Fitting a nanobody to a muconolactone isomerase domain

The target is a muconolactone isomerase domain-containing protein from a Planctomycetota bacterium.

Target sequence: MLFLLEVEVEHPPSGSMVKFLERVVQEWDAFQRLQDRGKILAGGKLSGRRGAAAILQVRGPEDADLLVASLPLFPHFTRISLTPLVDAEEARGNARRLLAVARRMQPDAPSESPSSQERG

Its site includes an acidic helical stretch (Glu62, Asp63, Asp65), nearby nonpolar residues (Leu66, Ala69, Phe74) and a strand running from Arg79 to Pro84. The binder is a nanobody, numbered sequentially along its chain, with binding loops CDR1, CDR2 and CDR3.

Starting nanobody: QVQLVESGGGVVQAGGSLRLSCAASGSISSLSFMAWYRQAPGNVRRLVAAINSGGTETNYEDSVRGRFTISRDNAENTVSLQMNSLKPEDTAIYYCNVFARRGTWLRSEGSWGQGTQVTVSS

Here is the predicted structure of the unmutated complex.
Amino acid sequence: MLFLLEVEVEHPPSGSMVKFLERVVQEWDAFQRLQDRGKILAGGKLSGRRGAAAILQVRGPEDADLLVASLPLFPHFTRISLTPLVDAEEARGNARRLLAVARRMQPDAPSESPSSQERG
Amino acid sequence: QVQLVESGGGVVQAGGSLRLSCAASGSISSLSFMAWYRQAPGNVRRLVAAINSGGTETNYEDSVRGRFTISRDNAENTVSLQMNSLKPEDTAIYYCNVFARRGTWLRSEGSWGQGTQVTVSS
């Protein structure tokens, strides 16, 4: 099951910047391991913002939530969004079906004769 | 508003055991998971263990896998952490929290509590 993960990370916390940056490195190491295991299909740091986005391949919403909870930076996330996705092939199939229905409901829908389409 | 109270911490010798308990008061709709975190001196808070609302799935930090067991009691709205074979590096303040899903958002239902101190002496 596919999810769009979006997170925002707090402004640099009070305390040791070195310890925070060590945790950031651990976050990207964890990201790499999740990619190697096929749990993350793509993702990265948001350019110009404090945050990240990823496409998750997980068993369901509970699996997605527990994956996020395990991330090294989780205590520093200020916003966490997990949006389920319909994969692109399924979405295309649905759109083709909807288009076919919409064409049949037009006031002057074309006949199913192949020759009428060729004379356009 | 959810109130969280951790208990069960203490001082124990290496190789010993402790059982932590977390009582969550208040109404928790759309509960996603309950979790234990810990914070050692000079470090940031890290996940120790998490359990989903159904109790069917768990997640553990690698350093505690096989030694710690997270469990929940749905009737009493509590989460527990059984800690066996304790090591000095397990010394930390332990915190619980509960998280809920609201639409696409995953959120803590309450503030972090005071925590419970676990100290493992060698």
């Amino acid at each position: 099951m596919l999810f769009l993960l979006e997170v925002e990370v707090e402004h640099p916390p009070s305390g040791s910047m070195v310890k925070f940056l060590e945790r950031v490195v651990q976050e990207w190491d964890a990201f790499q391991r999740l990619q190697d295991r096929g749990k993350i299909l793509a993702g990265g740091k948001l350019s110009g913002r404090r945050g990240a986005a990823a496409i998750l391949q997980v068993r369901g919403p509970e699996d997605a939530d527990l994956l996020v909870a395990s991330l090294p930076l989780f205590p520093h996330f200020t916003r966490i969004s997990l949006t389920p996705l319909v994969d692109a092939e399924e979405a295309r199939g649905n759109a083709r079906r909807l288009l076919a229905v919409a064409r049949r409901m037009q006031p002057d829908a074309p006949s199913e004769s192949p020759s009428s389409q060729e004379r356009g | 508003q959810v109130q969280l109270v951790e208990s069960g911490g203490g001082v124990v010798q290496a190789g010993g055991s402790l059982r932590l308990s977390c009582a969550a008061s208040g109404s928790i709709s759309s509960l996603s998971f309950m979790a234990w975190y810990r914070q050692a001196p000079g470090n940031v808070r890290r996940l120790v263990a998490a359990i989903n609302s159904g109790g069917t799935e768990t997640n553990y930090e690698d350093s505690v896998r096989g030694r710690f067991t997270i469990s929940r009691d749905n009737a009493e709205n509590t989460v527990s952490l059984q800690m066996n074979s304790l090591k000095p590096e397990d010394t930390a303040i332990y915190y619980c929290n509960v998280f809920a899903r609201r639409g696409t958002w995953l959120r803590s239902e309450g503030s972090w509590g005071q925590g419970t101190q676990v100290t493992v002496s060698s």

Each step mutates the template, meaning the best design so far. However plausible they look, all structures and outcomes here are computed, not measured.

1. Problem: What happens when Leu106, in CDR3, changes to His? Solution: The mutation is predicted to weaken binding. Leu106 rests against the target's Asp65 and Ile80 and shares a backbone hydrogen bond with Ile80. The variant has no reliable pose, but a polar ring may suit this spot less well than a greasy chain.

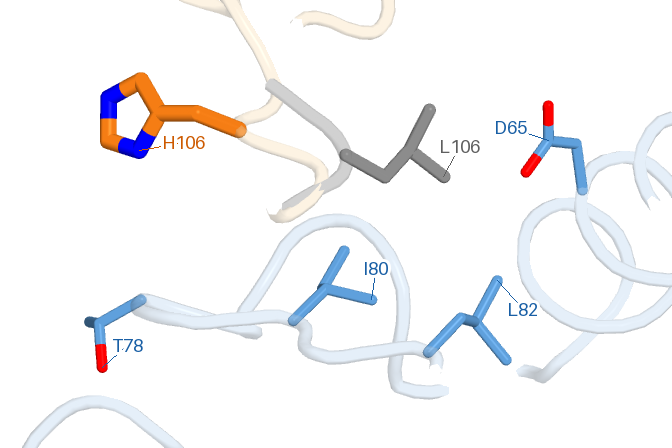
Leu106 to His near the target's Asp65, Ile80 and Leu82, with the old side chain gray, the new one orange and target residues blue. Dashes in these pictures mark polar contacts in a single prediction; only those that persist from model to model count as bonds in the text.

2. Problem: How does the binder fare with Ser32 to Asn and Phe33 to Leu in CDR1, plus Arg101 to Ser and Leu106 to Ile in CDR3? Solution: It underperforms badly in silico. All four original residues touch the target's Asp65, Arg101 through a salt bridge that serine cannot make. The new arrangement is uncertain, and no single mutation can be blamed.

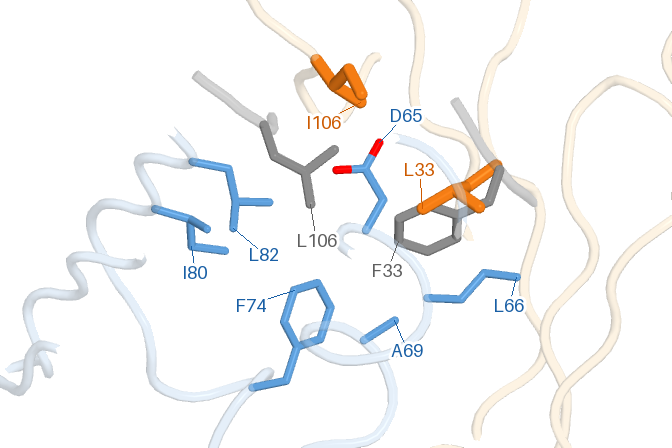
Phe33 to Leu and Leu106 to Ile, overlaid on the earlier pose, with the target's Asp65, Leu66 and Ile80.

3. Problem: What does Leu106 to Arg do? Solution: It is predicted to be deleterious. Arginine might in principle pair with the target's Asp65, but no trustworthy pose emerges. Putting a charge against the target's nonpolar Ile80 probably costs more than it returns.

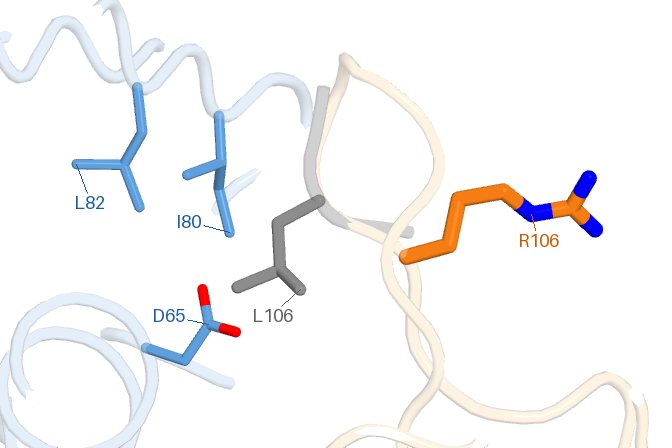
Leu106 to Arg beside the target's Asp65, Ile80 and Leu82.

4. Problem: What follows from Ser32 to Thr, Glu57 to Leu in CDR2, and Phe99 to Leu and Trp105 to Lys in CDR3? Solution: The set is disfavored by the calculation. It removes the Glu57 salt bridge to the target's Arg59, along with two aromatic side chains: Phe99 against the target's Phe74, and Trp105 along its strand. Without a dependable pose, the cause stays open.

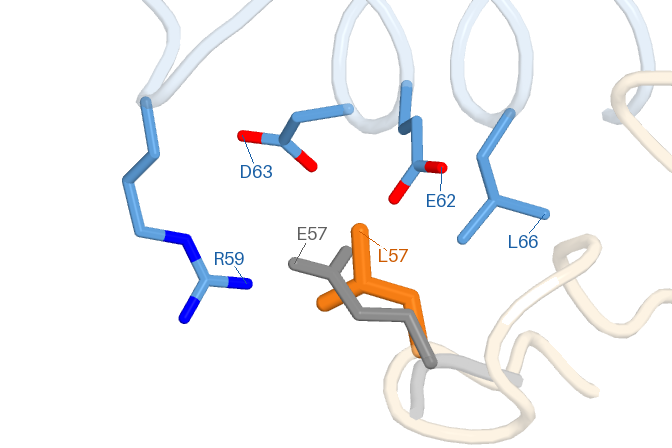
Glu57 to Leu among the target's Arg59, Glu62, Asp63 and Leu66.

5. Problem: And Leu106 to Pro? Solution: This is predicted to destabilize the complex severely. Proline lacks an amide hydrogen and constrains the chain, so it plausibly disrupts the backbone pairing with the target's Ile80, although the variant cannot be placed with confidence.

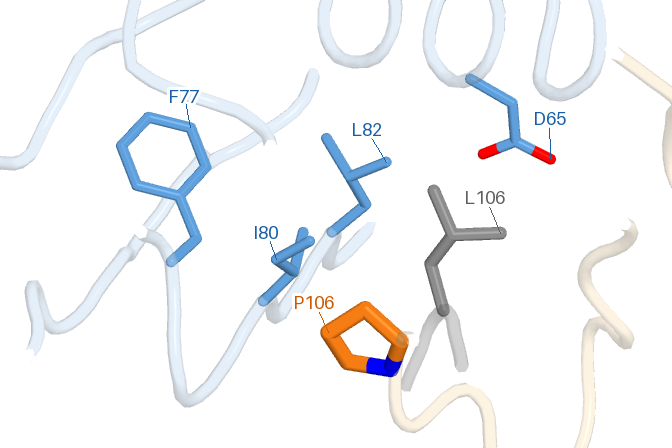
Leu106 to Pro, overlaid on the earlier pose, near the target's Asp65, Ile80 and Leu82.

6. Problem: What comes of Thr104 to Asn, in CDR3? Solution: The mutation is predicted to strengthen binding, and the variant becomes the template. Both residues pair with the backbone of the target's Leu82 and touch its Thr83. Asparagine moves a hydrogen bond from the target's Ser81 to Thr83 and adds packing against Leu82. This closer fit may outweigh the loss of the binder's Ser32 bond to the target's Asp65.

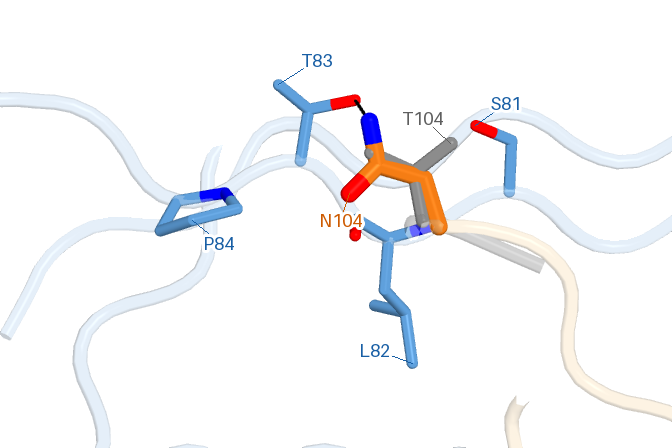
Thr104 to Asn along the target's Ser81, Leu82 and Thr83.

7. Problem: What about reversing a charge, Glu57 to Arg? Solution: The reversal is predicted to be beneficial and is carried forward. Glutamate bridges to the target's Arg59 but sits near its like-charged Asp63. Arginine inverts this, lying against Asp63 in a salt bridge while facing Arg59. The generally acidic surroundings probably make that the better trade.

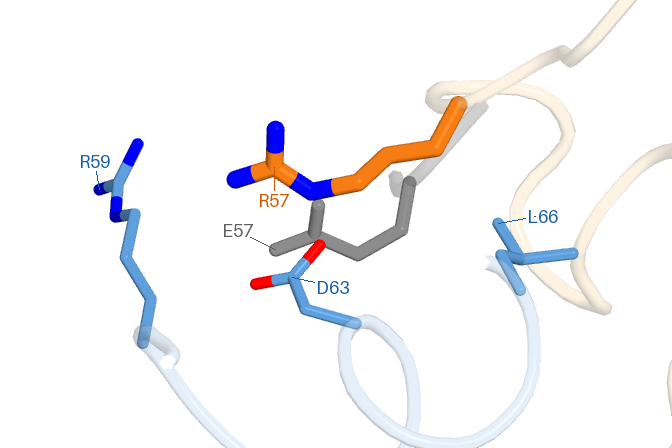
Glu57 to Arg with the target's Arg59, Asp63 and Leu66.

8. Problem: How do Arg57 to Ser, Asn59 to Leu in CDR2, Arg101 to Glu and Asn104 to Glu perform together? Solution: They are strongly disfavored by the calculation. The arginines that bridge to the target's Asp63 and Asp65 are gone, as is the Asn59 side chain that bonds to the backbone of the target's Leu66. Two added acids suggest repulsion, but no firm pose supports this or separates the effects.

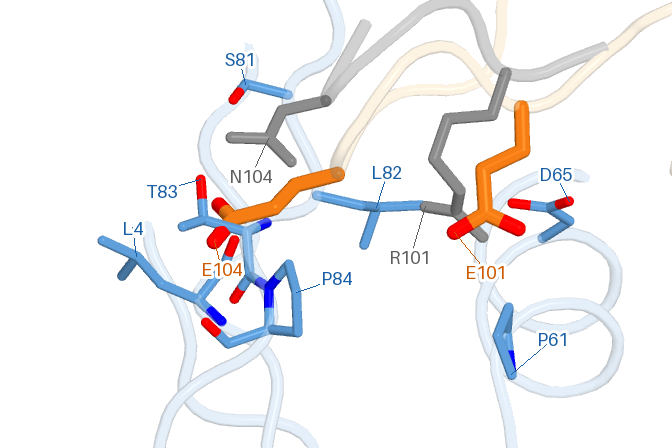
Asn104 to Glu and Arg101 to Glu, overlaid on the earlier pose, near the target's Asp65, Leu82 and Thr83.

9. Problem: What results from Phe33 to Trp, Arg57 to Pro, Asn104 to Thr and Trp105 to Arg? Solution: The combination is predicted to weaken binding. Pro57 makes no lasting contact, Thr104 returns to the target's Ser81, and Trp33 misses the target's Leu66, as does the Asn59 hydrogen bond. Arg105 leaves the target's Ile80 and lies by its like-charged Arg79. Giving up both earlier gains could explain the result, but nothing is isolated.

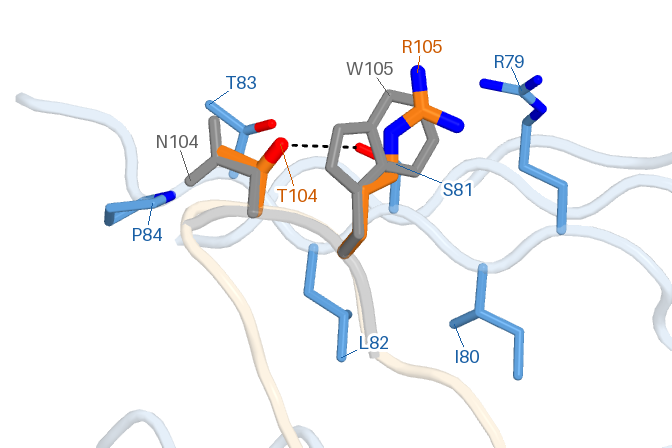
Asn104 to Thr and Trp105 to Arg along the target's Arg79 to Pro84.

10. Problem: How does Leu106 to Met compare with the template? Solution: It underperforms in silico. Methionine keeps leucine's contacts and also reaches the target's Val68 and Phe74. Elsewhere, the binder's Tyr37 loses the target's Pro75, and Arg101 loses its backbone bond to the target's Pro61. Leucine's shape may seat the loop better, despite touching fewer residues.

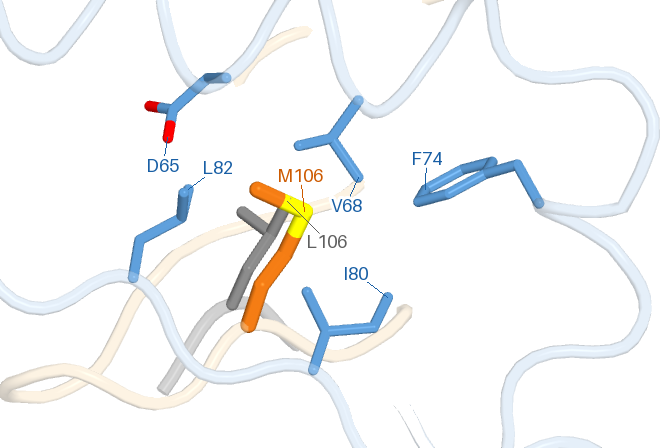
Leu106 to Met among the target's Asp65, Val68, Phe74 and Ile80.

11. Problem: What is the effect of Phe33 to Ile, Arg101 to Leu, Asn104 to Asp and Leu106 to Phe? Solution: The set is predicted to be highly deleterious, and its pose is unresolved. Leu101 cannot bridge to the target's Asp65, while Phe106 brings a bulkier ring to the spot beside the target's Ile80. Any of the four mutations could contribute.

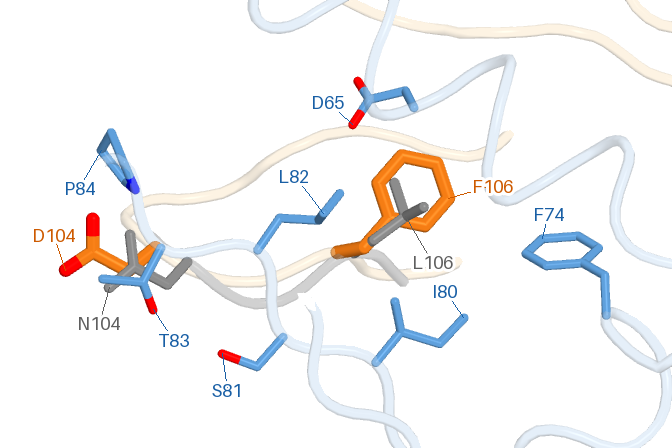
Leu106 to Phe and Asn104 to Asp, overlaid on the earlier pose, with the target's Asp65, Ile80 and Leu82.

12. Problem: What does Ile51 to Ser, in CDR2, change? Solution: It is predicted to be neutral, so the template stays. Either side chain only grazes the target's Leu66. Elsewhere, the binder's Ser32 and Phe33 gain contacts with the target's Asp65 and Phe74, respectively, while Arg101 lets go of the target's Pro61. These shifts seem to cancel.

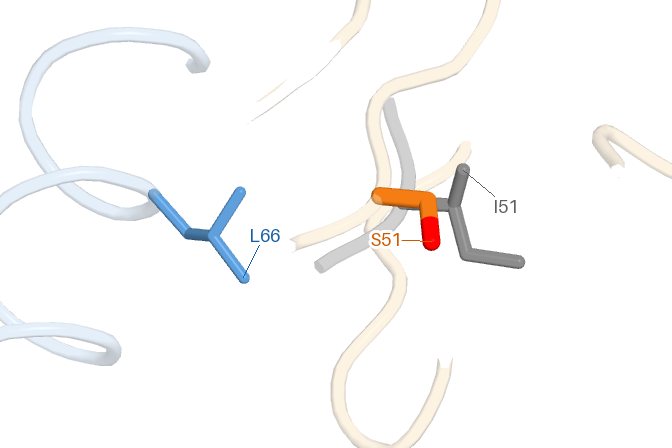
Ile51 to Ser near the target's Leu66.

13. Problem: How does Phe33 to Trp fare alone? Solution: It outperforms the template in silico and replaces it. The larger ring keeps the target's Leu66 and trades its Asp65 and Ala69 for Glu62. The binder's Asn59 now also leans on Leu66, and framework contacts shift, with Arg46 leaving the target's Arg23 for its Arg33. Better coverage of the helix may be responsible. Evidently a useful mutation can hide in a losing group, as in step 9.

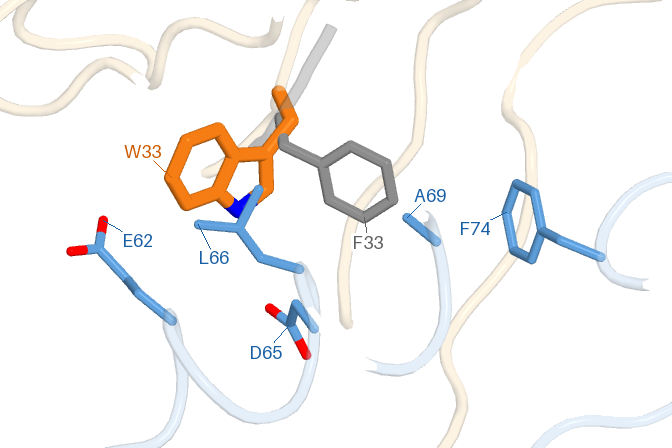
Phe33 to Trp over the target's Glu62, Asp65, Leu66 and Ala69.

14. Problem: What happens with Asn52 to Arg, in CDR2? Solution: Predicted binding is about unchanged, and the mutation is not kept. A hydrogen bond to the target's Glu62 becomes a salt bridge with some packing. Charged groups are costly to strip of water, which may offset the attraction.

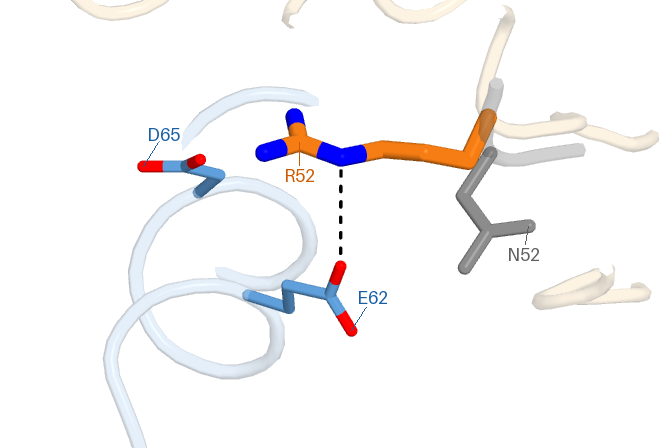
Asn52 to Arg beside the target's Glu62 and Asp65.

15. Problem: What if Asn52 to Arg comes with Thr56 to Gly in CDR2, and Trp105 to Arg and Ser108 to Leu in CDR3? Solution: The group is predicted to stabilize the complex, and all four enter the template. Arg52 bridges to the target's Glu62, while position 56 stays out of steady contact. Arg105 keeps only the target's like-charged Arg79 from tryptophan's strand contacts. Leu108 settles against the target's Phe74, which serine merely brushes. That nonpolar contact is a plausible benefit, but the credit cannot be divided.

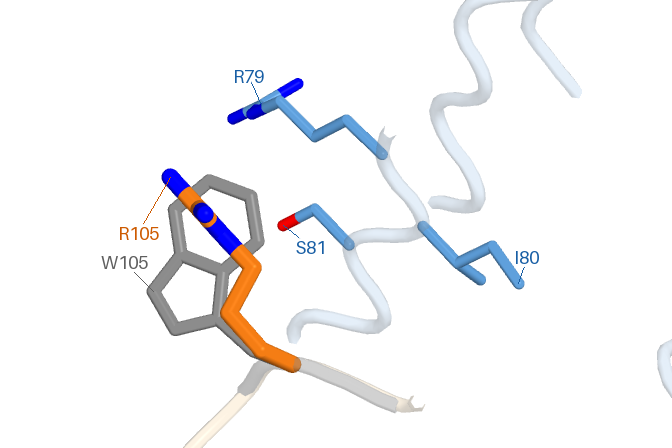
Trp105 to Arg beside the target's Arg79, Ile80 and Ser81.

16. Problem: What does Arg52 to Ser do? Solution: It is predicted to weaken binding sharply. The salt bridge disappears, and serine scarcely reaches the target's Glu62. Since asparagine matches arginine in step 14, the need may be for a polar group long enough to engage Glu62, charged or not.

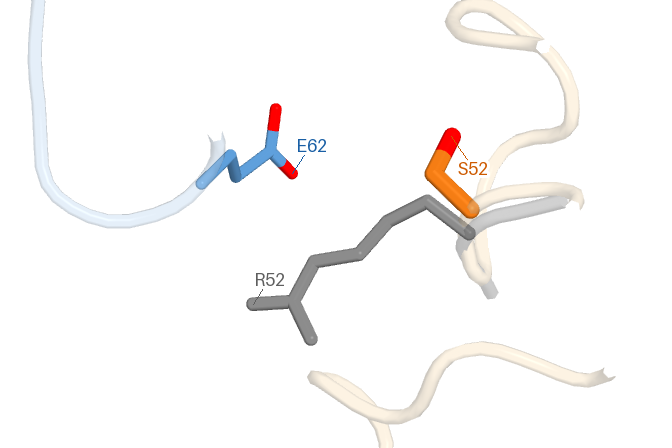
Arg52 to Ser near the target's Glu62.

17. Problem: What follows from Arg52 to Trp, Arg101 to Ile, Asn104 to Asp and Leu108 to Ile? Solution: The calculation heavily disfavors the set and yields no convincing pose. Removing the side chains that bridge to the target's Glu62 and Asp65 is a likely cause, though the changes facing its Leu82 and Phe74 may also matter.

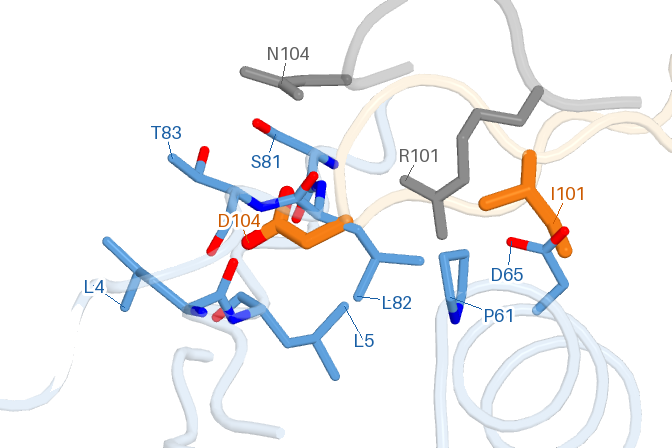
Asn104 to Asp and Arg101 to Ile, overlaid on the earlier pose, near the target's Asp65, Ser81 and Leu82.

The best design comes from step 15. It carries Trp33, Arg52, Gly56, Arg57, Asn104, Arg105 and Leu108, has a confidently modelled interface, and far outperforms the starting nanobody in silico.

Final nanobody: QVQLVESGGGVVQAGGSLRLSCAASGSISSLSWMAWYRQAPGNVRRLVAAIRSGGGRTNYEDSVRGRFTISRDNAENTVSLQMNSLKPEDTAIYYCNVFARRGNRLRLEGSWGQGTQVTVSS

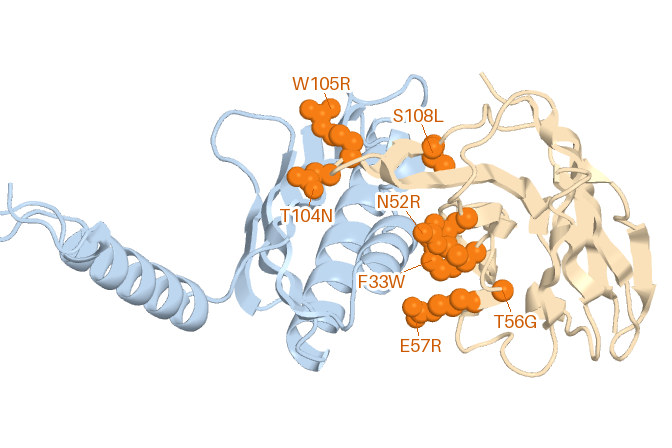
The whole final complex, with the target pale blue, the binder pale orange and side chains that differ from the start as orange spheres.

What does this target want? The predictions favor positive or polar side chains facing its acidic helix: binder Arg57 at Glu62 and Asp63, Arg or Asn at position 52 for Glu62, and Arg101 at Asp65. Every variant lacking Arg101 does far worse, though it is never changed alone.

Along the target's strand, they favor backbone pairing from binder Asn104 to Leu82 and from binder Leu106 to Ile80, with leucine beating every replacement tried. They also favor the binder's Trp33 over the target's Leu66. The binder's Tyr37, Phe99 and Leu108 cover the target's Phe74, although their separate contributions are untested.

The calculations argue against proline, histidine, arginine or even methionine at binder position 106, serine at 52 and, less certainly, acids at 101 or 104.